Engineer: The target is an SCP domain-containing protein from the melanogaster group: MSGYTVVNILVLSLVLQSLAENLCRQDLCPTGTTHIACQNVNGSFGSSCPKDASVIKLNLKDRKLLVKAHNLVRQKWASGQAKIKRTACKMAKIEWNKDLEKLALLNAKACVMAHDACHNTEQFPQSGQSLYAATYSLGINVTSEVILESAVKWWAGEEKDLAAEDLQKFNPYKLALIGHLTVLINEHNSAVGCGLVSYKLGQFRHYNLACNYGYTNLIGQPVYDECAKAGSACPKGIDPRYAPLCA

The starting minibinder is: DGDVLVIHILNPYGNPIAGFNPKNPELWKGEAVRVLFELKDGREVTLMIPREDLRGKSLEEMLDHVLEAYRRR

Folding the sequences together gives this model.
């Protein structure tokens, strides 16, 4: 066996392993934290999970539903149709991202519904996260669509607590009031990926959804810049499907 | 339990929190947790549960506690 054959096999193996585990990016995490993909290399359910915990696979229809639901909320705000009539200069359209999906699912698999310490990616080094849980009676058939639509509705409902100054400078002391909405409508947030887990809890079924985002609400930064003409600063123009969101 | 369709655990402001885990810091940021019960007939019931009543409980124990509070209302 030639030296080229051995080196090529080893290099291919390392490349394949790196591709499969490239999400373990400890270098993208604050000192003293552990990246979730490094913490859970095998994608196992956490020790807090009931034995019946299972993944609810989000199919293409579910992923399209989530993308649309997010972009409709973003469109509402960017076009000045929210209670605060502030139009957006250059709010990005959200698209599905598979790496964010994988990392969100690792969070949901912990069954504790708490933010993990770090889920940054090379593409999204300031990744945001929103969590949603609901507990449904076992006596009804709950579709994934109901859970997904409800999550976005509850996150967007933080509009009742958001003041105009919060859009100009994100106030971290209002995180519990507006933390989900301000991530949802952040102009730099161009990506979403989610994971869904369920398990029985007494006479109910508990649903645990995590969504990871391409950007987070940063202290003291605007959520989005206001312009007189919505979308006028979009680098590649306005996306006609979700006008005035950027293409 | 027979009339309850959905249970939501919310912060005191009526917004989503990060779950039932007693170690979740959002659960303990206020003096109470807001629990919203959606009923099968479409009605909603809201209870405020002191956070100290939930401290140290498992997820199942927390569910049992909030259901007991609902039954006693």
């Amino acid at each position: 066996m030639s030296g080229y054959t051995v080196v090529n096999i080893l290099v291919l193996s390392l490349v394949l392993q790196s591709l499969a585990e490239n999400l373990c990016r400890q270098d993208l995490c604050p000192t003293g934290t552990t990246h979730i993909a490094c913490q859970n290399v095998n994608g196992s359910f956490g020790s807090s999970c009931p034995k019946d915990a299972s993944v609810i696979k989000l199919n293409l229809k579910d992923r399209k539903l989530l993308v649309k639901a997010h972009n409709l909320v973003r469109q509402k705000w960017a076009s000045g149709q929210a209670k605060i009539k502030r139009t957006a200069c250059k709010m990005a359209k959200i698209e599905w991202n598979k790496d964010l999906e994988k990392l969100a699912l690792l969070n949901a698999k912990a069954c504790v519904m708490a933010h993990d310490a770090c889920h940054n990616t090379e593409q999204f080094p300031q990744s945001g996260q929103s969590l949603y849980a609901a507990t449904y009676s076992l006596g009804i058939n709950v579709t994934s669509e109901v859970i997904l639509e409800s999550a976005v509705k509850w996150w967007a409902g933080e509009e009742k607590d958001l003041a105009a100054e919060d859009l100009q400078k994100f106030n971290p002391y209002k995180l519990a009031l507006i933390g989900h909405l301000t991530v949802l409508i952040n102009e730099h947030n161009s990506a979403v990926g989610c994971g869904l887990v369920s398990y029985k809890l007494g006479q109910f079924r508990h649903y645990n959804l995590a969504c990871n985002y391409g950007y987070t609400n940063l202290i003291g930064q605007p959520v989005y810049d206001e312009c007189a003409k919505a979308g006028s600063a979009c680098p590649k123009g306005i996306d006609p499907r979700y006008a005035p969101l950027c293409a | 339990d027979g009339d309850v369709l959905v249970i939501h655990i919310l912060n005191p402001y009526g917004n989503p929190i990060a779950g039932f885990n007693p170690k979740n810091p959002e659960l303990w940021k206020g003096e109470a947790v807001r629990v919203l019960f959606e009923l099968k007939d479409g009605r909603e019931v809201t209870l405020m549960i002191p956070r100290e009543d939930l401290r140290g409980k498992s997820l199942e124990e927390m569910l049992d506690h909030v259901l007991e509070a609902y039954r006693r209302r």

All structures and binding outcomes here are computed predictions, not laboratory measurements.

What happens with the binder swaps G19->Y, in a loop, and L63->A, in helix 2?

Analyst: Predicted binding is far weaker. In the starting design, G19 makes a backbone hydrogen bond with target M113, and L63 rests against target L201 and F204. The variant cannot be placed reliably. Tyrosine may crowd the loop, or alanine may leave a hydrophobic gap, but the pair doesn't separate these possibilities.

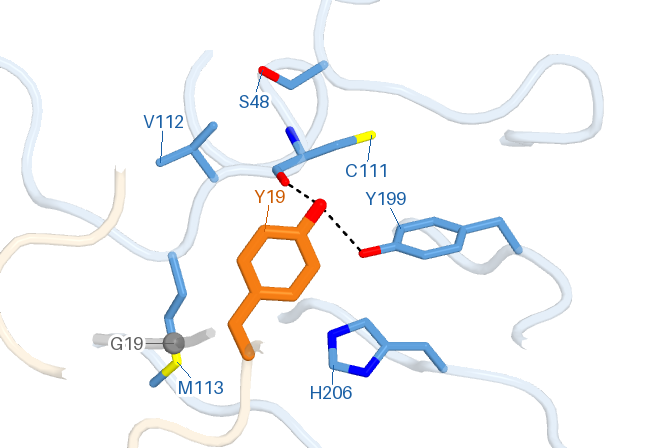
G19->Y near target V112, M113 and H206, with the old side chain gray, the new one orange and target residues blue. Here and below, any dashes link polar atoms that lie close in one sampled model; the discussion ignores those that don't recur across predictions.

Engineer: What about G30->Y, in a loop of the starting design?

Analyst: That is a predicted gain, and this design becomes the incumbent. Glycine has no consistent target contact, and tyrosine only grazes target A176. Elsewhere, binder H8 gains a hydrogen bond to target Y132 and binder K23 meets target V112, so the benefit may be indirect.

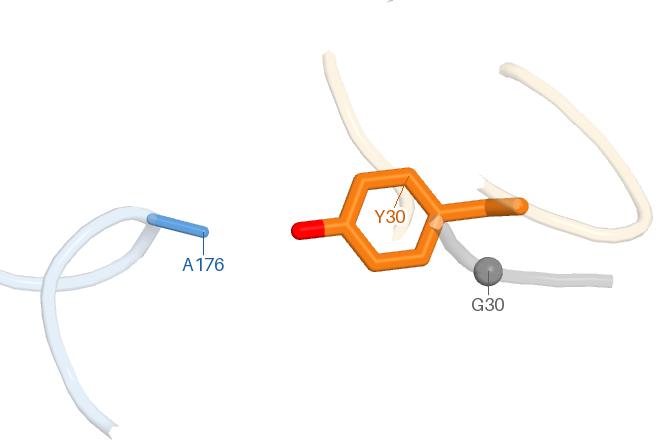
G30->Y beside target A176.

Engineer: And V6->W, in strand 1?

Analyst: It is computed to be strongly unfavorable. Valine sits against target Y136, while the tryptophan design has no dependable bound structure. This strand pairs with the target's backbone, which probably leaves little room for so large a ring.

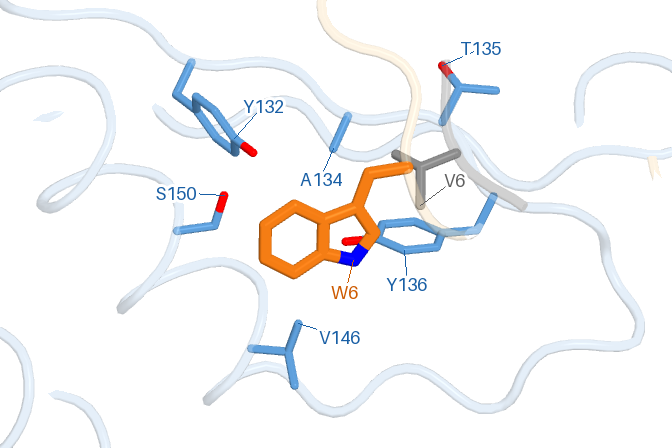
V6->W among target Y132, A134 and Y136.

Engineer: How does the loop swap N21->D fare?

Analyst: It brings a large predicted loss. Asparagine hydrogen-bonds to the backbone of target C111 and leans on target V112, whereas aspartate hardly reaches either. The shapes are similar, so the likely cause is trading a hydrogen bond donor for a negative charge.

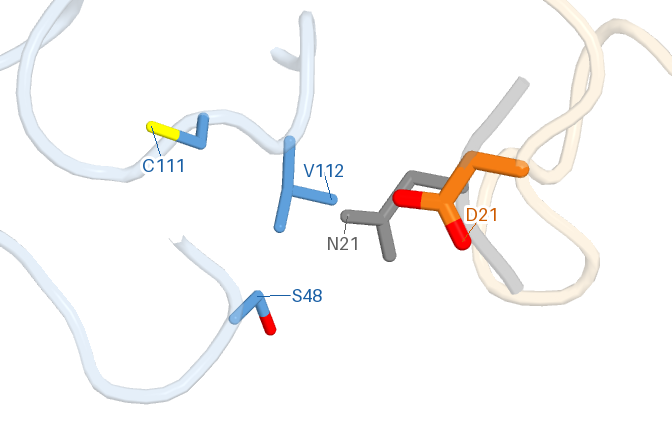
N21->D with target S48, C111 and V112.

Engineer: What does H8->Y do in strand 1?

Analyst: Predicted binding is essentially unchanged, so histidine stays. Both rings hydrogen-bond to target Y132 and nestle among target Y132, A134 and W154. Binder L5 also picks up target Y136, with no evident benefit.

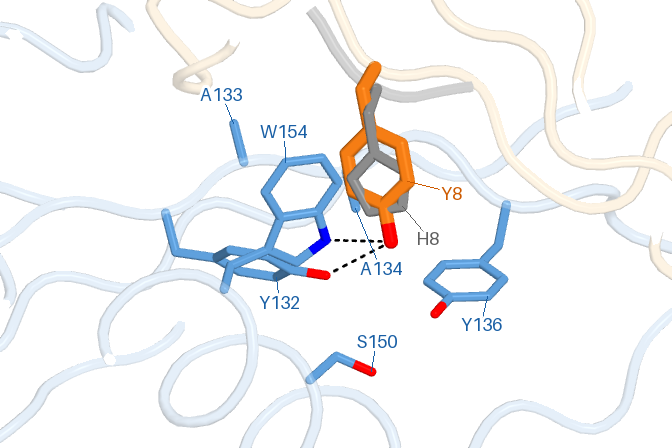
H8->Y near target Y132, A134 and W154.

Engineer: And L59->V, in helix 2?

Analyst: That design is inferior by the score. Leucine skims target S48, P50, Y199 and L201, while valine settles against L201. Binder H8 also loses its hydrogen bond and packing with target Y132. Valine's branching suits helices poorly and might shift how the binder sits.

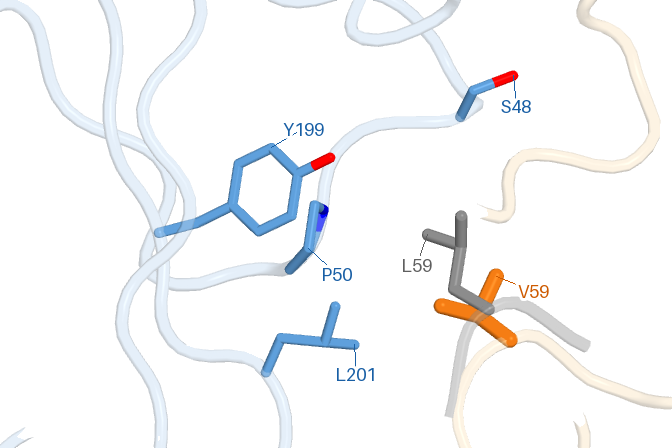
L59->V with target S48, P50, Y199 and L201.

Engineer: Back in strand 1, what about V6->E?

Analyst: It is expected to reduce affinity sharply. Valine's contact with target Y136 gives way to a complex too uncertain to interpret. Taken with tryptophan, glutamate suggests that this site needs something both compact and nonpolar.

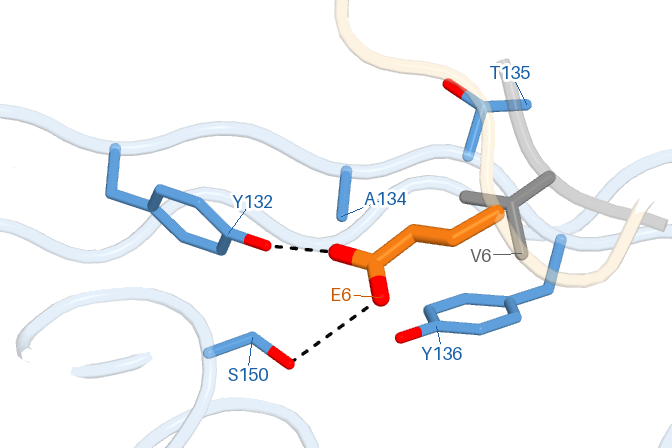
V6->E near target A134, T135 and Y136.

Engineer: Next door, how does L5->K compare?

Analyst: Predicted binding is stronger, and K5 joins Y30 in the incumbent. Like leucine, lysine pairs its backbone with target S137 and touches target I140, and binder K40 now reaches I140 too. Lysine's long hydrocarbon stem can plausibly stand in for leucine, though such similar contacts don't fully explain the gain.

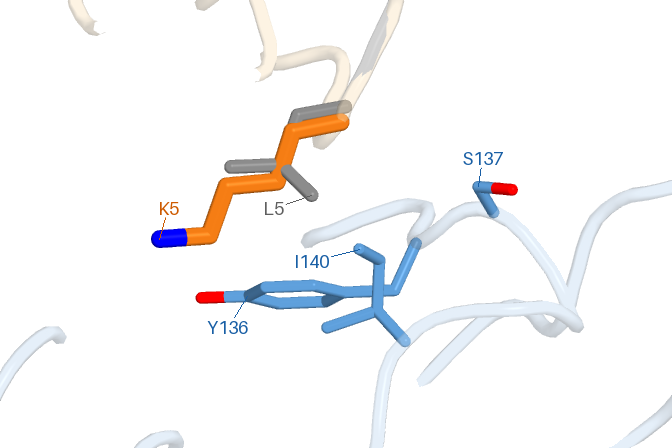
L5->K beside target Y136, S137 and I140.

Engineer: What about H8->F on that strand?

Analyst: It is level by the score and isn't carried forward. Phenylalanine keeps the packing with target Y132, A134 and W154 but cannot hydrogen-bond to Y132. Binder V6 gains target T135, while binder N11, K23 and L59 lose links to target A176, S48 and Y199, respectively. Across all three residues at position 8, the ring seems to matter more than the hydrogen bond.

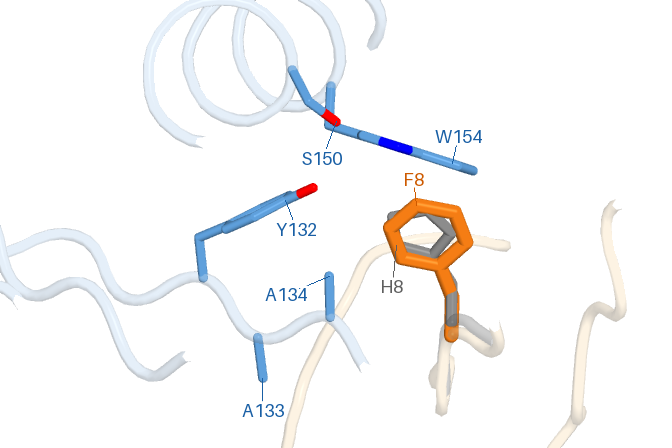
H8->F among target Y132, A134 and W154.

Engineer: Suppose I7->Y in strand 1 comes with G19->M in the loop?

Analyst: Together they are computed to be highly unfavorable. Tyrosine retains isoleucine's backbone bond to target T135 and its contact with target F204, and adds packing against T135. Glycine only brushes target M113, A133 and H206, whereas methionine presses on target Y199 and H206. Binder L59 moves from target Y199 to L201. The added bulk may strain the fit, but neither swap can be singled out.

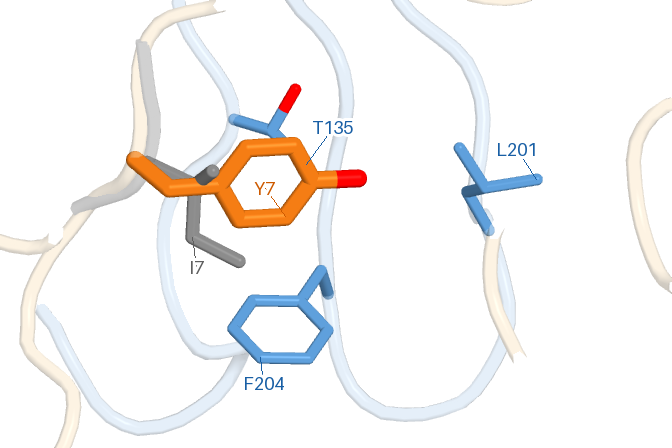
I7->Y with target T135, L201 and F204.

Engineer: And I7->S alone?

Analyst: The predicted loss is large, and no trustworthy binding arrangement emerges. Isoleucine favors strands and covers target F204. Small, polar serine probably gives up that cover and may loosen the backbone pairing with target T135.

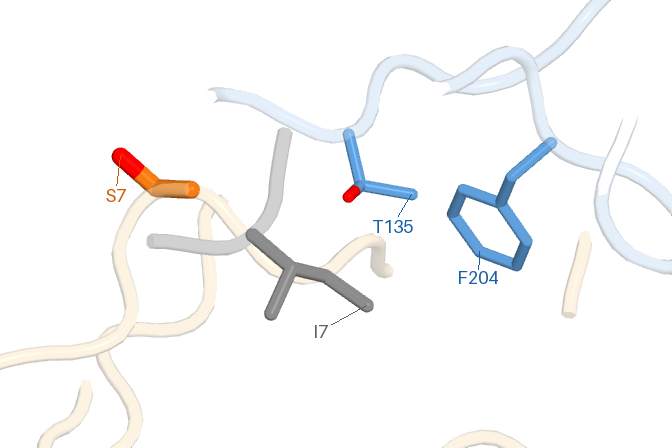
I7->S laid onto the earlier design's pose, near target T135 and F204.

Engineer: What comes of the loop swaps N11->V and N15->P together?

Analyst: Predicted affinity is about the same, so the incumbent stands. N11 hydrogen-bonds to the backbone of target A176; valine instead contacts target M113 and L131, with its backbone bonding to target H180. N15 touches target E158 and bonds to the backbones of target A176 and L177, while proline has no lasting contact. The binder docks differently, so the tie doesn't show that these asparagines are dispensable in the original arrangement.

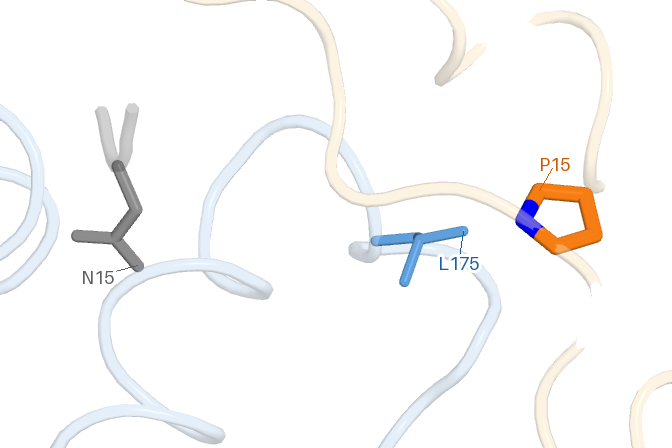
N15->P near target L175, with the old binder laid onto the new pose.

Engineer: And V4->Y, in the loop just before strand 1?

Analyst: That design is far inferior by the score. Valine lies against target F204, but with tyrosine the binder's placement becomes uncertain. Binder I7, L63 and L67 already gather around F204, so there may be no space for a large ring.

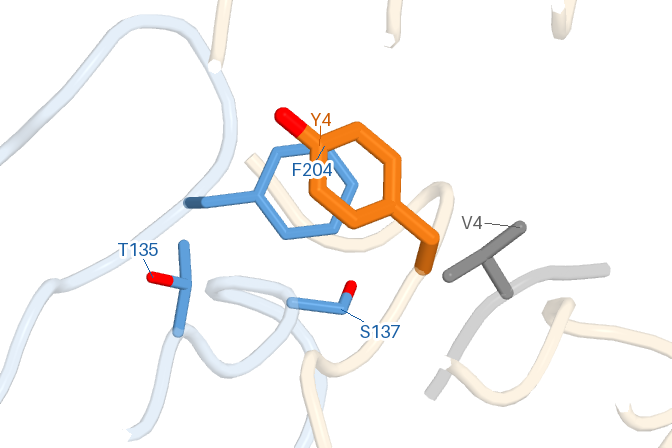
V4->Y laid onto the earlier design's pose, near target T135, S137 and F204.

Engineer: How about the loop swap P16->I?

Analyst: It is expected to enhance affinity, and the incumbent takes on I16. Both proline and isoleucine lie against target Y132 and W154. Isoleucine may fit that aromatic surface more closely or free the backbone, but the unchanged partners leave the cause open.

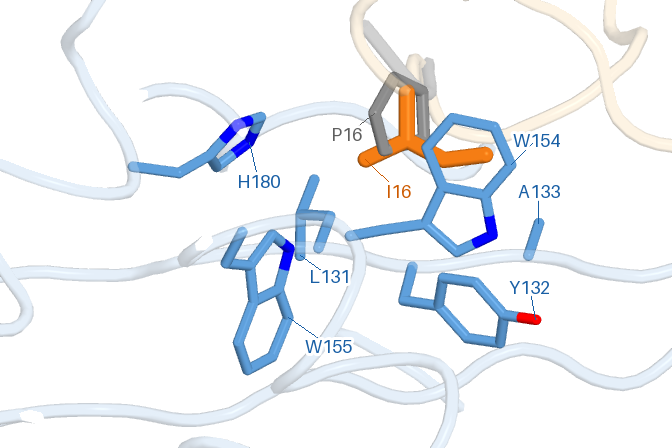
P16->I alongside target Y132 and W154.

Engineer: What if V4->I, ahead of strand 1, is paired with L59->S in helix 2?

Analyst: The pair is computed to be favorable, and both swaps enter the incumbent. Isoleucine keeps valine's contact with target F204. L59 rests on target Y199, whereas serine only grazes target L201. Binder K5 gains target Y136, and binder P25 gains target A114. Isoleucine may cover F204 more fully, or the small serine may let the binder settle closer, but neither is tested alone.

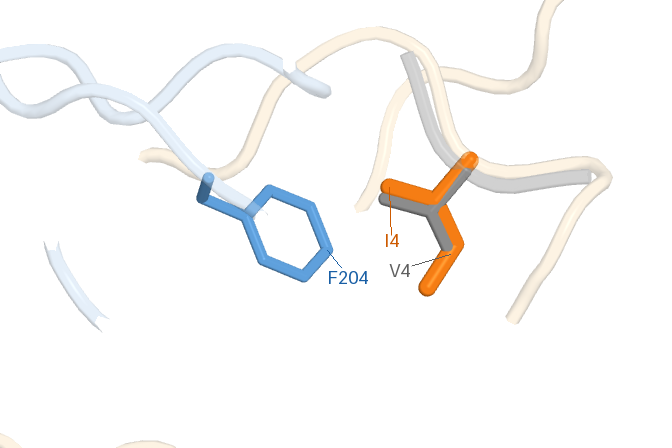
V4->I beside target F204.

Engineer: What does L67->T do in helix 2?

Analyst: Predicted binding is weaker, so leucine stays. Both side chains touch target F204. Binder I4 adds a hydrogen bond from its backbone to target S137, and binder S59 and L63 gain packing with target L201 and T135, respectively, but binder H8 loses target W154. Shorter, more polar threonine probably shields F204 less well, and the added contacts don't appear to compensate.

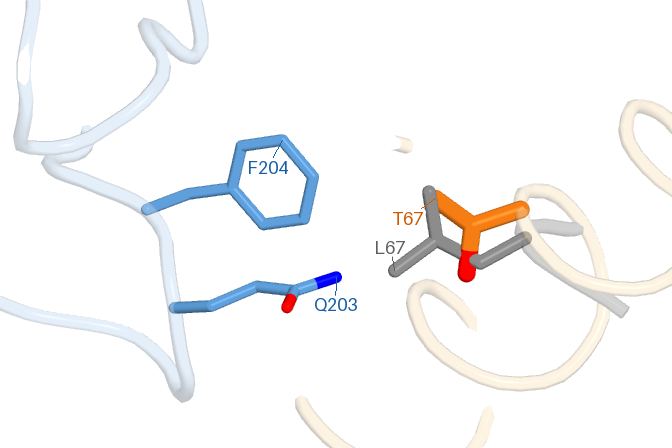
L67->T near target Q203 and F204.

Engineer: Which design comes out best overall?

Analyst: The one carrying V4->I, L5->K, P16->I, G30->Y and L59->S. Its predicted binding is far stronger than the starting design's, and its interface is modelled with confidence. Its sequence is: DGDIKVIHILNPYGNIIAGFNPKNPELWKYEAVRVLFELKDGREVTLMIPREDLRGKSSEEMLDHVLEAYRRR

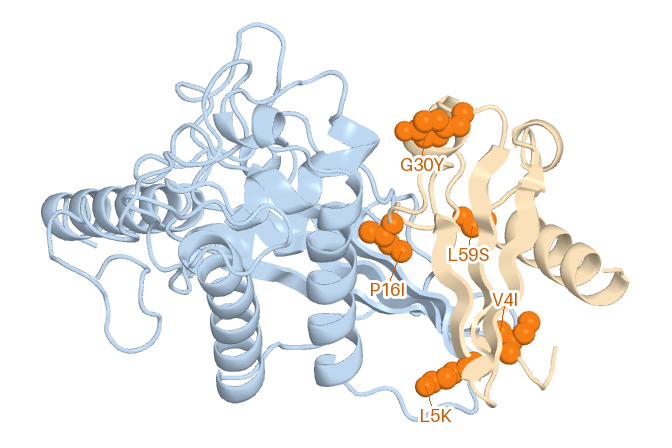
The whole final complex, with the target pale blue, the binder pale orange and the side chains that differ from the start as orange spheres.

Engineer: So what does this target want from a binder?

Analyst: The predictions favor a binder strand whose backbone pairs with target S137 and T135 through positions 5 and 7. Along it, they prefer lysine to leucine at 5, compact, nonpolar valine at 6 against target Y136, and a ring at 8, where histidine, tyrosine and phenylalanine do about equally well.

Two hydrophobic patches support that pairing. Binder I4, I7, L63 and L67 surround target F204 with aliphatic side chains, while binder H8, L10, I16 and L36 cover target W154. In the loops, neutral binder N21 bonds to the backbone of target C111, and binder N11 and N15 meet the backbone around target A176. Tyrosine is favored over glycine at binder position 30, perhaps indirectly.

The predictions argue against bulky rings at binder positions 4 and 6, negative charge at 6 and 21, small polar residues at 7 and 67, and valine at 59. Enlarging binder G19 also looks risky, though that evidence comes only from paired swaps.